Scientist: The target is an ester cyclase from Bacillaceae: MILLIGLERFSLMTFGALKIIGLEDKVAVRYTGHMTYKGGWEDIPSSDQRVKETGIMIIRFESGLIKEMWCEMSDLDVMNQLKK

The starting nanobody, numbered sequentially along its chain, is: QVQLVESGGGLVQAGDSLRLACAASGITSSIDAMGWFRQAPGKEREYIARIFRDGTTKYYADSVKGRYTISRDNAKNTAYLQMNSLKPEDTANYYCAAATMRSSGSSYIYTFYWGQGTQVTVSS

Predicted starting complex, target first:
């Protein structure tokens, strides 16, 4: 398990790292995630809609343990998918 | 300073129960997730359970599902791991972890905190 956190609003179906760049204590990952929406976002009702998220995460490690993660996620695109 | 302190470890017999606690102090924001990892001698650290802030959205690894229950008390910033039907293969150092998140628009920043561990030894 890479991360402690999970997605409250979505169930992750698949995850694909499109690009991985490492430097010193950081790893940058360009990724795509295919998810099922479970509700709880902007009052949009759930009907198990499938969506595609894309993003970049930068992960900083200390002594082999994840310490911080900065994510830029495609929230507007995901929202637009849910409103279709 | 943020500090996670595990307690409740010890030496028990196979079939016994133990309850671990992880108390977080020095965190000024809400803790979005708390979880437990374990590491047996000669093995990699295993992610075994996690609970979200809502107190109801939980994850368990297959190795412990049905035997372990995670819970949390948000007023105390404390997570608990109830371990039942313990087996010798559950022997490990148990680590607590916590995550906080903040966001601005579609930017998300997660910070992770780790405890020092508490030893659980299960004899046959």
């Amino acid at each position: 398990m890479i991360l402690l956190i999970g997605l409250e609003r979505f169930s992750l179906m698949t995850f694909g790292a499109l690009k991985i760049i490492g430097l010193e204590d950081k790893v940058a990952v360009r990724y795509t995630g295919h998810m099922t929406y479970k509700g709880g976002w902007e009052d949009i009702p759930s009907s198990d809609q499938r969506v595609k998220e894309t993003g970049i995460m930068i992960i900083r490690f200390e002594s082999g343990l994840i310490k911080e993660m900065w994510c830029e996620m495609s929230d507007l695109d995901v929202m637009n998918q849910l409103k279709k | 300073q943020v500090q996670l302190v595990e307690s409740g470890g010890g030496l028990v017999q196979a079939g016994d129960s133990l309850r671990l606690a992880c108390a977080a102090s020095g965190i000024t924001s809400s803790i979005d997730a708390m979880g437990w990892f374990r590491q047996a001698p000669g093995k990699e650290r295993e992610y075994i359970a996690r609970i979200f802030r809502d107190g109801t959205t939980k994850y368990y690894a297959d190795s412990v599902k049905g035997r372990y229950t995670i819970s949390r008390d948000n007023a105390k910033n404390t997570a608990y791991l109830q371990m039942n039907s313990l087996k010798p293969e559950d022997t490990a150092n148990y680590y607590c972890a916590a995550a906080t998140m903040r966001s601005s628009g579609s930017s998300y920043i997660y910070t992770f905190y780790w405890g020092q561990g508490t030893q659980v030894t299960v004899s046959s």

All structures and effects here are predictions, with no measurements behind them.

What does A97F+Y110S do in the binder's CDR3?

Colleague: It is predicted to weaken binding. Ser110 keeps the backbone hydrogen bond to target Met69 but loses the tyrosine's packing against Ile5, Met69 and Cys71. Phe97 reaches target Ile5, which may be too little compensation, though the edits aren't tested separately.

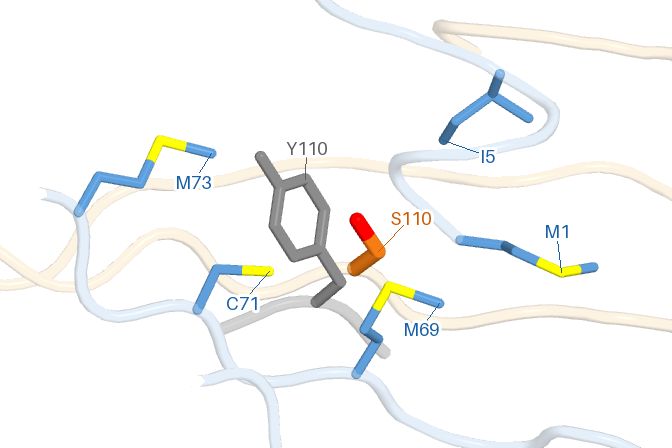
Y110S near target Ile5, Met69 and Cys71, with the old side chain gray, the new one orange and target residues blue. In every panel, a dashed line is a polar contact in that particular model; only those that persist from model to model count as bonds in the text.

Scientist: And M34R+F112W?

Colleague: Predicted affinity falls. In CDR1, Met34 only grazes target Leu4, and Arg34 finds no lasting partner. In CDR3, Trp112 still pairs with the target's Lys67 backbone, but trades packing on Leu4 and Glu68 for Ile2. Either the bulkier ring or the new charge could be responsible.

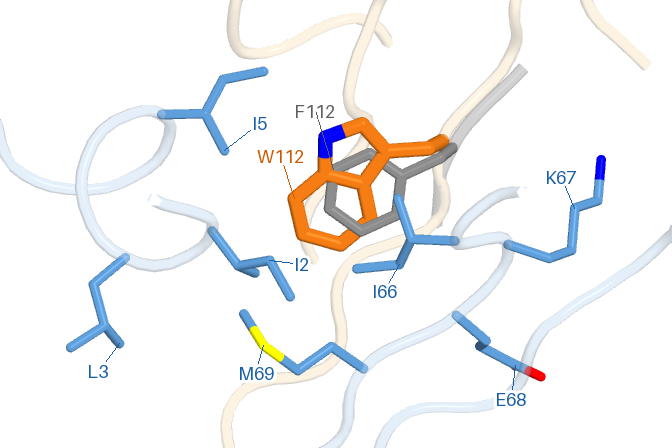
F112W with target Ile2, Ile5, Ile66, Lys67 and Met69.

Scientist: What about F112Y alone?

Colleague: This mutant is expected to be a much weaker binder. The pose shifts, moving residue 112's backbone pairing from target Lys67 to Met69, and binder Ser106 loses its bond to Met73. The added hydroxyl seems poorly accommodated in this design, where phenylalanine lies against target Leu4, Ile5 and Ile66.

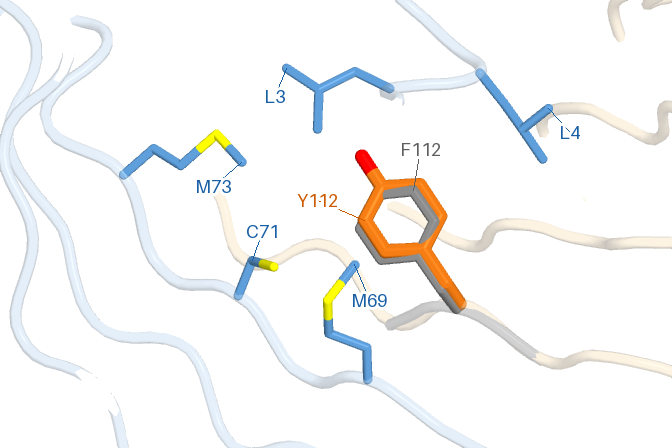
F112Y with target Leu3, Leu4, Met69 and Cys71, the old binder laid onto the new pose.

Scientist: How does Y110F fare?

Colleague: Predicted binding is improved, making this the best design so far. Phe110 retains the backbone bond to target Met69 and the packing on Met69 and Cys71. Elsewhere, binder Tyr108 gains contact with target Leu7, and framework Phe37 with Met1. Removing a hydroxyl from nonpolar surroundings may help the neighbors settle.

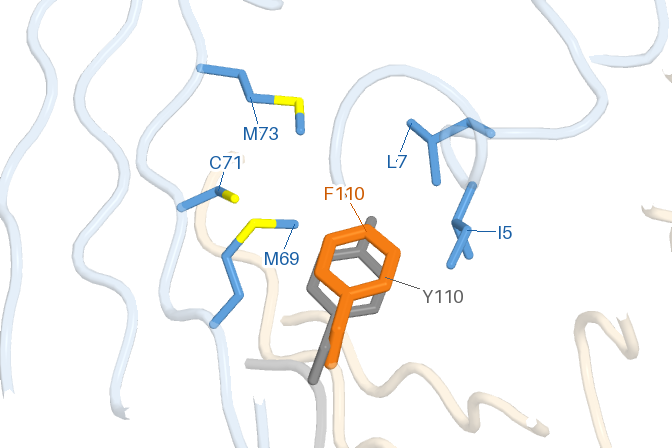
Y110F among target Ile5, Leu7, Met69 and Cys71.

Scientist: With Phe110 in place, what does Y59V+Y108L do?

Colleague: It is predicted to destabilize the complex. Position 59 in CDR2 has no stable contact either way, so suspicion falls on 108 in CDR3. Tyrosine there hydrogen-bonds to target Arg9 and Asp75 while lying against Leu7 and Met73. Leucine keeps the Met73 contact and the backbone bond to Cys71, but has no hydroxyl for polar partners.

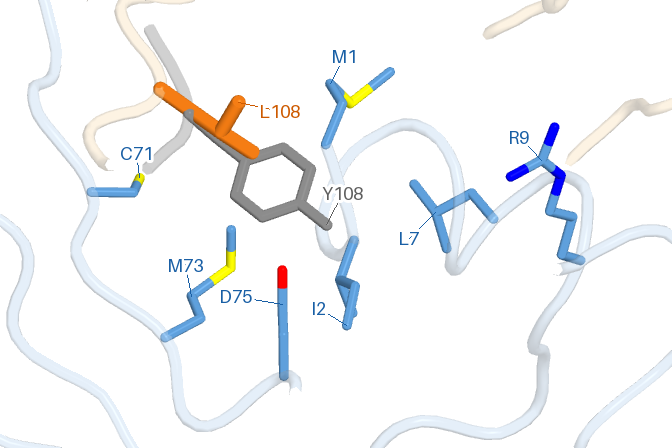
Y108L with target Leu7, Arg9, Cys71, Met73 and Asp75.

Scientist: And A33Q+I109R?

Colleague: Predicted affinity rises, and both edits are carried forward. In CDR1, where alanine had no consistent partner, Gln33 hydrogen-bonds to the target's Gly6 backbone. In CDR3, Arg109 rests on target Trp70 as isoleucine did and adds a salt bridge to Glu68. Either could explain the gain.

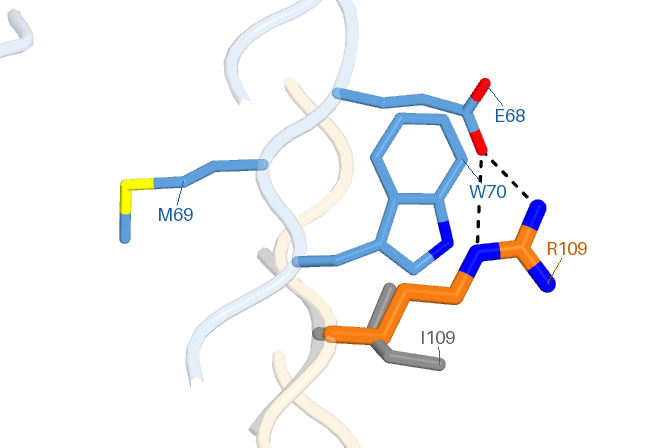
I109R beside target Glu68, Met69 and Trp70.

Scientist: What happens with S107Y+F110M?

Colleague: Predicted binding is reduced. Tyr107 exchanges serine's hydrogen bond to target Glu72 for packing on Trp70. Met110 holds on to target Met69 but loses Ile5. A flexible chain may fill this site less well than a ring, though the mutant can't separate the two effects.

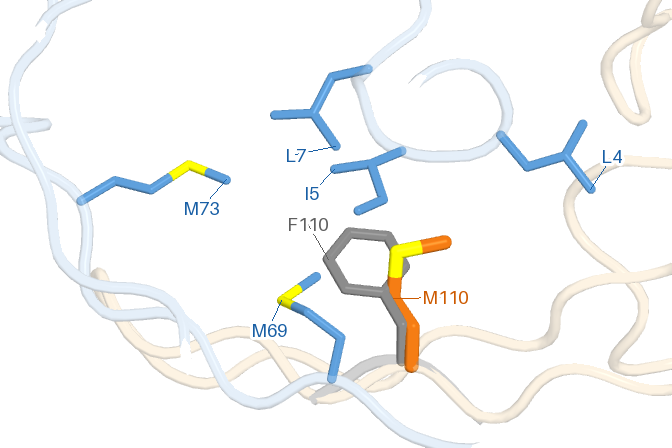
F110M near target Ile5, Leu7 and Met69.

Scientist: What about D54S+A97L?

Colleague: That is predicted to strengthen binding and becomes the best design so far. Asp54 in CDR2 put a negative charge beside target Glu8. Ser54 removes that repulsion and hydrogen-bonds to the glutamate, as binder Thr57 now does too. Leu97 meanwhile reaches target Leu4, which alanine didn't reliably touch. Both changes make chemical sense, but their shares are unknown.

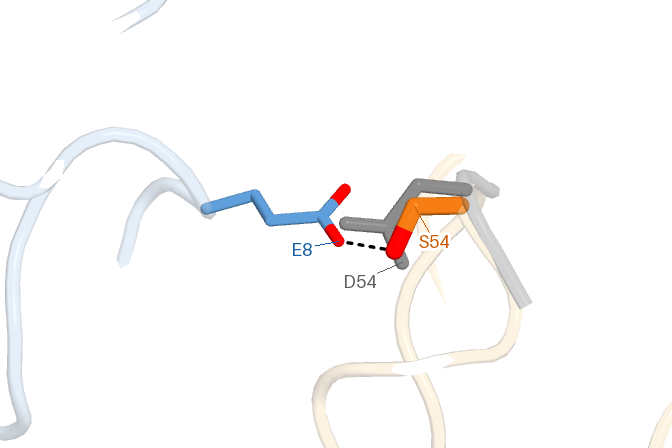
D54S next to target Glu8.

Scientist: What if F110Y restores the tyrosine?

Colleague: Predicted binding is essentially unchanged, so Phe110 stays. Tyrosine preserves the contacts with target Met69 and Cys71 and loses Leu7, while binder Arg50 gains a hydrogen bond to the target's Ile5 backbone. Phenylalanine's earlier advantage apparently depends on the surrounding design.

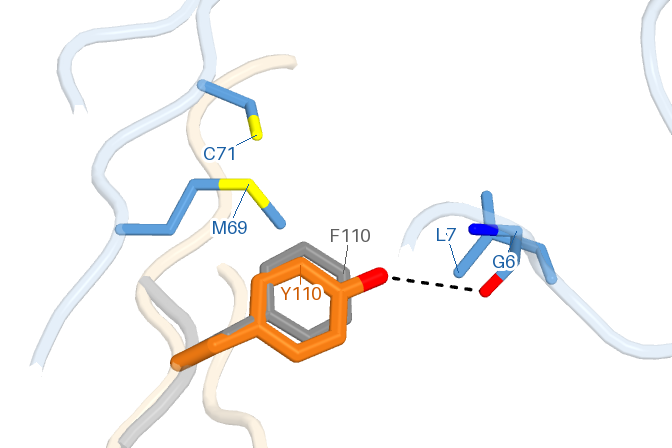
F110Y with target Leu7, Met69 and Cys71.

Scientist: And R53K, in CDR2?

Colleague: Predicted affinity holds about level. Arg53 has a backbone hydrogen bond with target Glu8, whereas Lys53 only brushes that residue. The positive charge is conserved, and that particular bond looks dispensable.

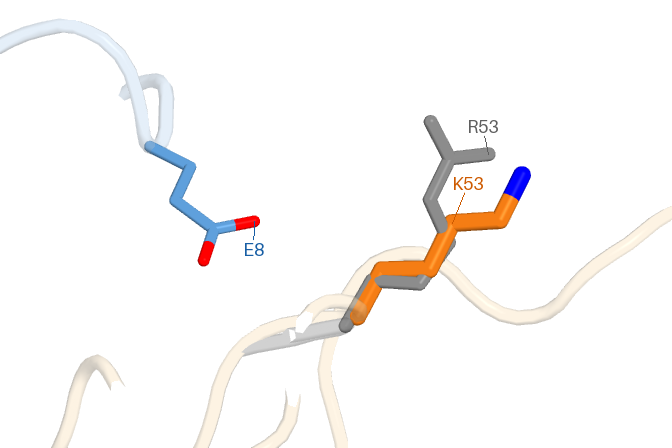
R53K near target Glu8.

Scientist: How does S106H+T111D do in CDR3?

Colleague: It is expected to be neither a stronger nor a weaker binder. His106 makes the same backbone bond to target Met73 and the same contact with Asp75 as serine. Thr111 hardly touches target Lys67, and Asp111 sits near the like-charged Glu68. The contacts don't explain why that brings no evident penalty.

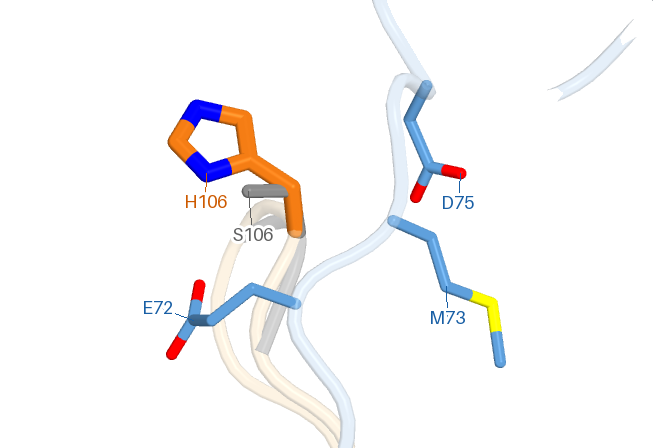
S106H with target Glu72, Met73 and Asp75.

Scientist: What about L97A+F112Y?

Colleague: Predicted binding is about the same. Ala97 gives up most of its contact with target Leu4. Tyr112 loses packing on Met69, but this time keeps the Lys67 backbone pairing and hydrogen-bonds to the Leu4 backbone. A satisfied hydroxyl may be why tyrosine is tolerated here. The earlier F112Y mutant also had Ala97, so the difference probably comes from the edits accumulated since.

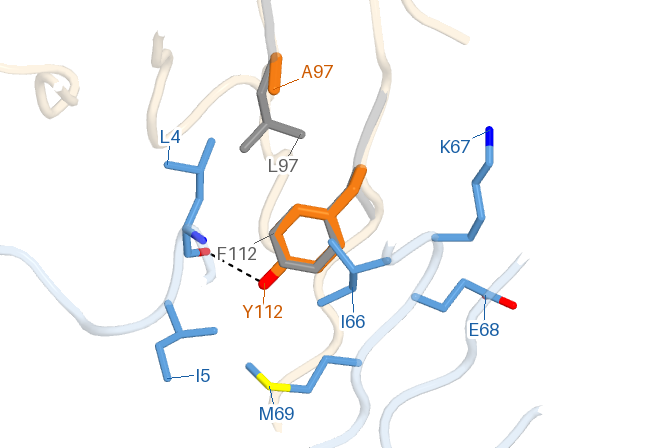
F112Y and L97A with target Leu4, Ile66, Lys67 and Met69.

Scientist: And Y59F+G105N?

Colleague: Predicted affinity hardly moves. Phe59 leans on target Leu12 just as tyrosine does, suggesting the hydroxyl adds little. In CDR3, residue 105 only skims target Asp75, whether it is glycine or asparagine.

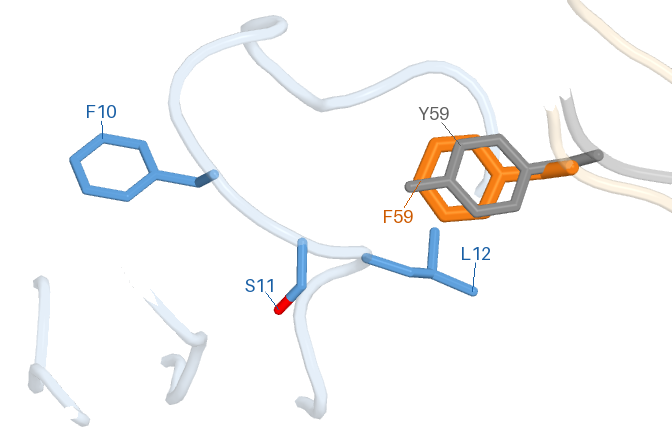
Y59F beside target Phe10, Ser11 and Leu12.

Scientist: What does Y59R+S107F do?

Colleague: It is predicted to leave the complex about as stable. Arg59 leaves target Leu12, touches Ser11 and hydrogen-bonds to the Phe10 backbone. Phe107 swaps the bond to target Glu72 for packing on Trp70, while binder Ser106 picks up Glu72. These exchanges may balance out. Since a ring at 107 is tolerated here, Met110 becomes the likelier cause of the S107Y+F110M loss.

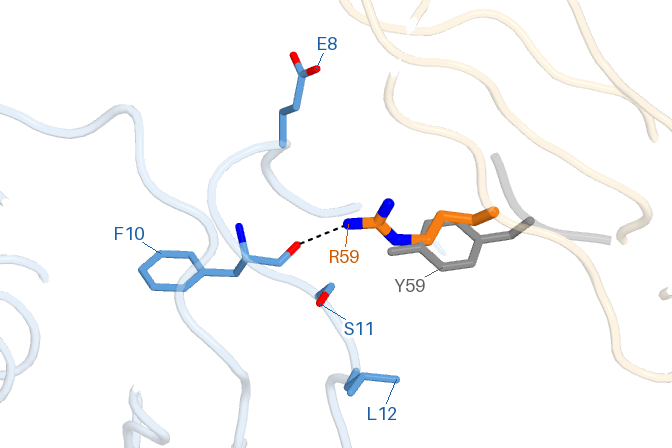
Y59R with target Phe10, Ser11 and Leu12.

Scientist: And R109I on its own?

Colleague: Predicted binding is effectively unchanged. The salt bridge to target Glu68 disappears, while packing on Trp70 remains. So the bridge contributes little in this design, which hints that Gln33 mattered more in the earlier pair.

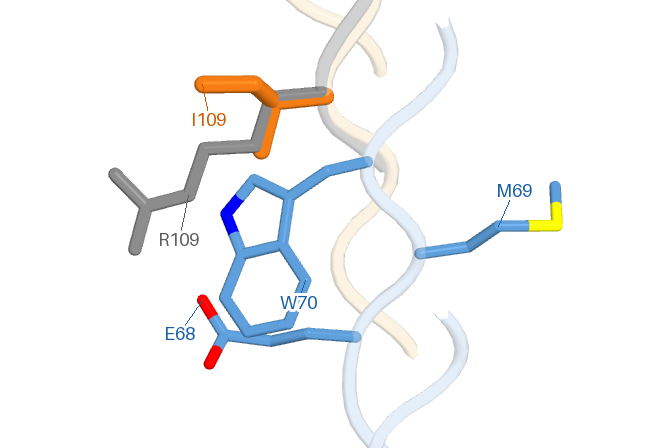
R109I against target Glu68 and Trp70.

Scientist: What about S54N+R109K?

Colleague: Predicted affinity stays about where it was. Lys109 reproduces arginine's contacts with target Glu68 and Trp70. Asn54 keeps the backbone hydrogen bond with target Glu8, though serine's side-chain bond and binder Thr57's contacts there are lost. Being uncharged at 54 may matter more than the exact bonding.

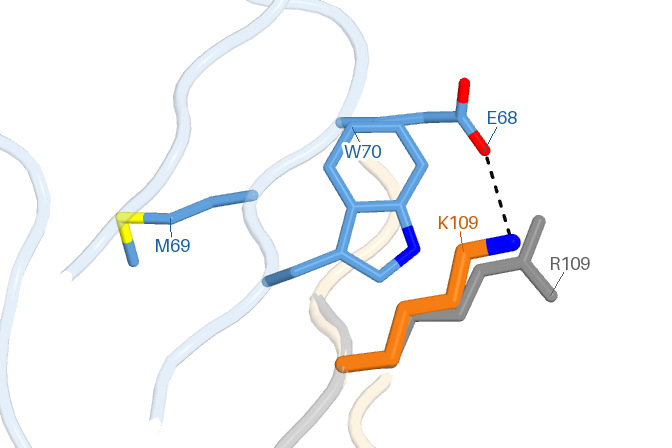
R109K with target Glu68 and Trp70.

Scientist: Which design is best overall?

Colleague: The one carrying A33Q+D54S+A97L+I109R+Y110F. It is expected to be a much stronger binder than the start, and its interface is modelled with confidence. Its sequence is: QVQLVESGGGLVQAGDSLRLACAASGITSSIDQMGWFRQAPGKEREYIARIFRSGTTKYYADSVKGRYTISRDNAKNTAYLQMNSLKPEDTANYYCLAATMRSSGSSYRFTFYWGQGTQVTVSS

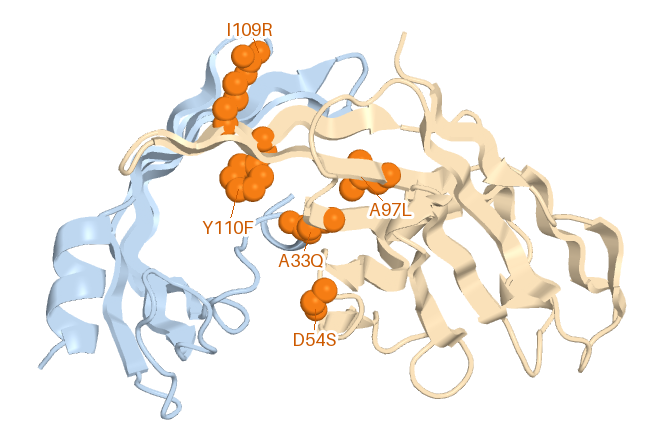
The final complex, target pale blue and binder pale orange, with side chains that differ from the start as orange spheres.

Scientist: So what does this target want from a binder?

Colleague: The predictions favor a CDR3 lying along the target's strand, with binder residues 106, 108, 110 and 112 pairing backbone to backbone with Met73, Cys71, Met69 and Lys67, and framework Trp114 bonding to the Ile66 backbone. They favor tyrosine at 108, to reach target Arg9 and Asp75, and aromatic rings at 110 and 112 for the hydrophobic surface around Leu4, Leu7 and Met69. Phenylalanine is the safest choice at both, since tyrosine's fit depends on context.

Around the target's Glu8, they favor a neutral polar residue at binder position 54, such as serine or asparagine. Gln33, which in the final design bonds to the target's Leu4 backbone, and Leu97, which touches that leucine, belong to favored pairs, though neither is isolated. Position 109 covers target Trp70 with arginine, lysine or isoleucine, and 53, 59, 105, 106, 107 and 111 also tolerate changes.

The predictions argue against a negative charge at 54, against losing the rings at 108 or 110, and against anything at 112 that pulls the backbone pairing out of register.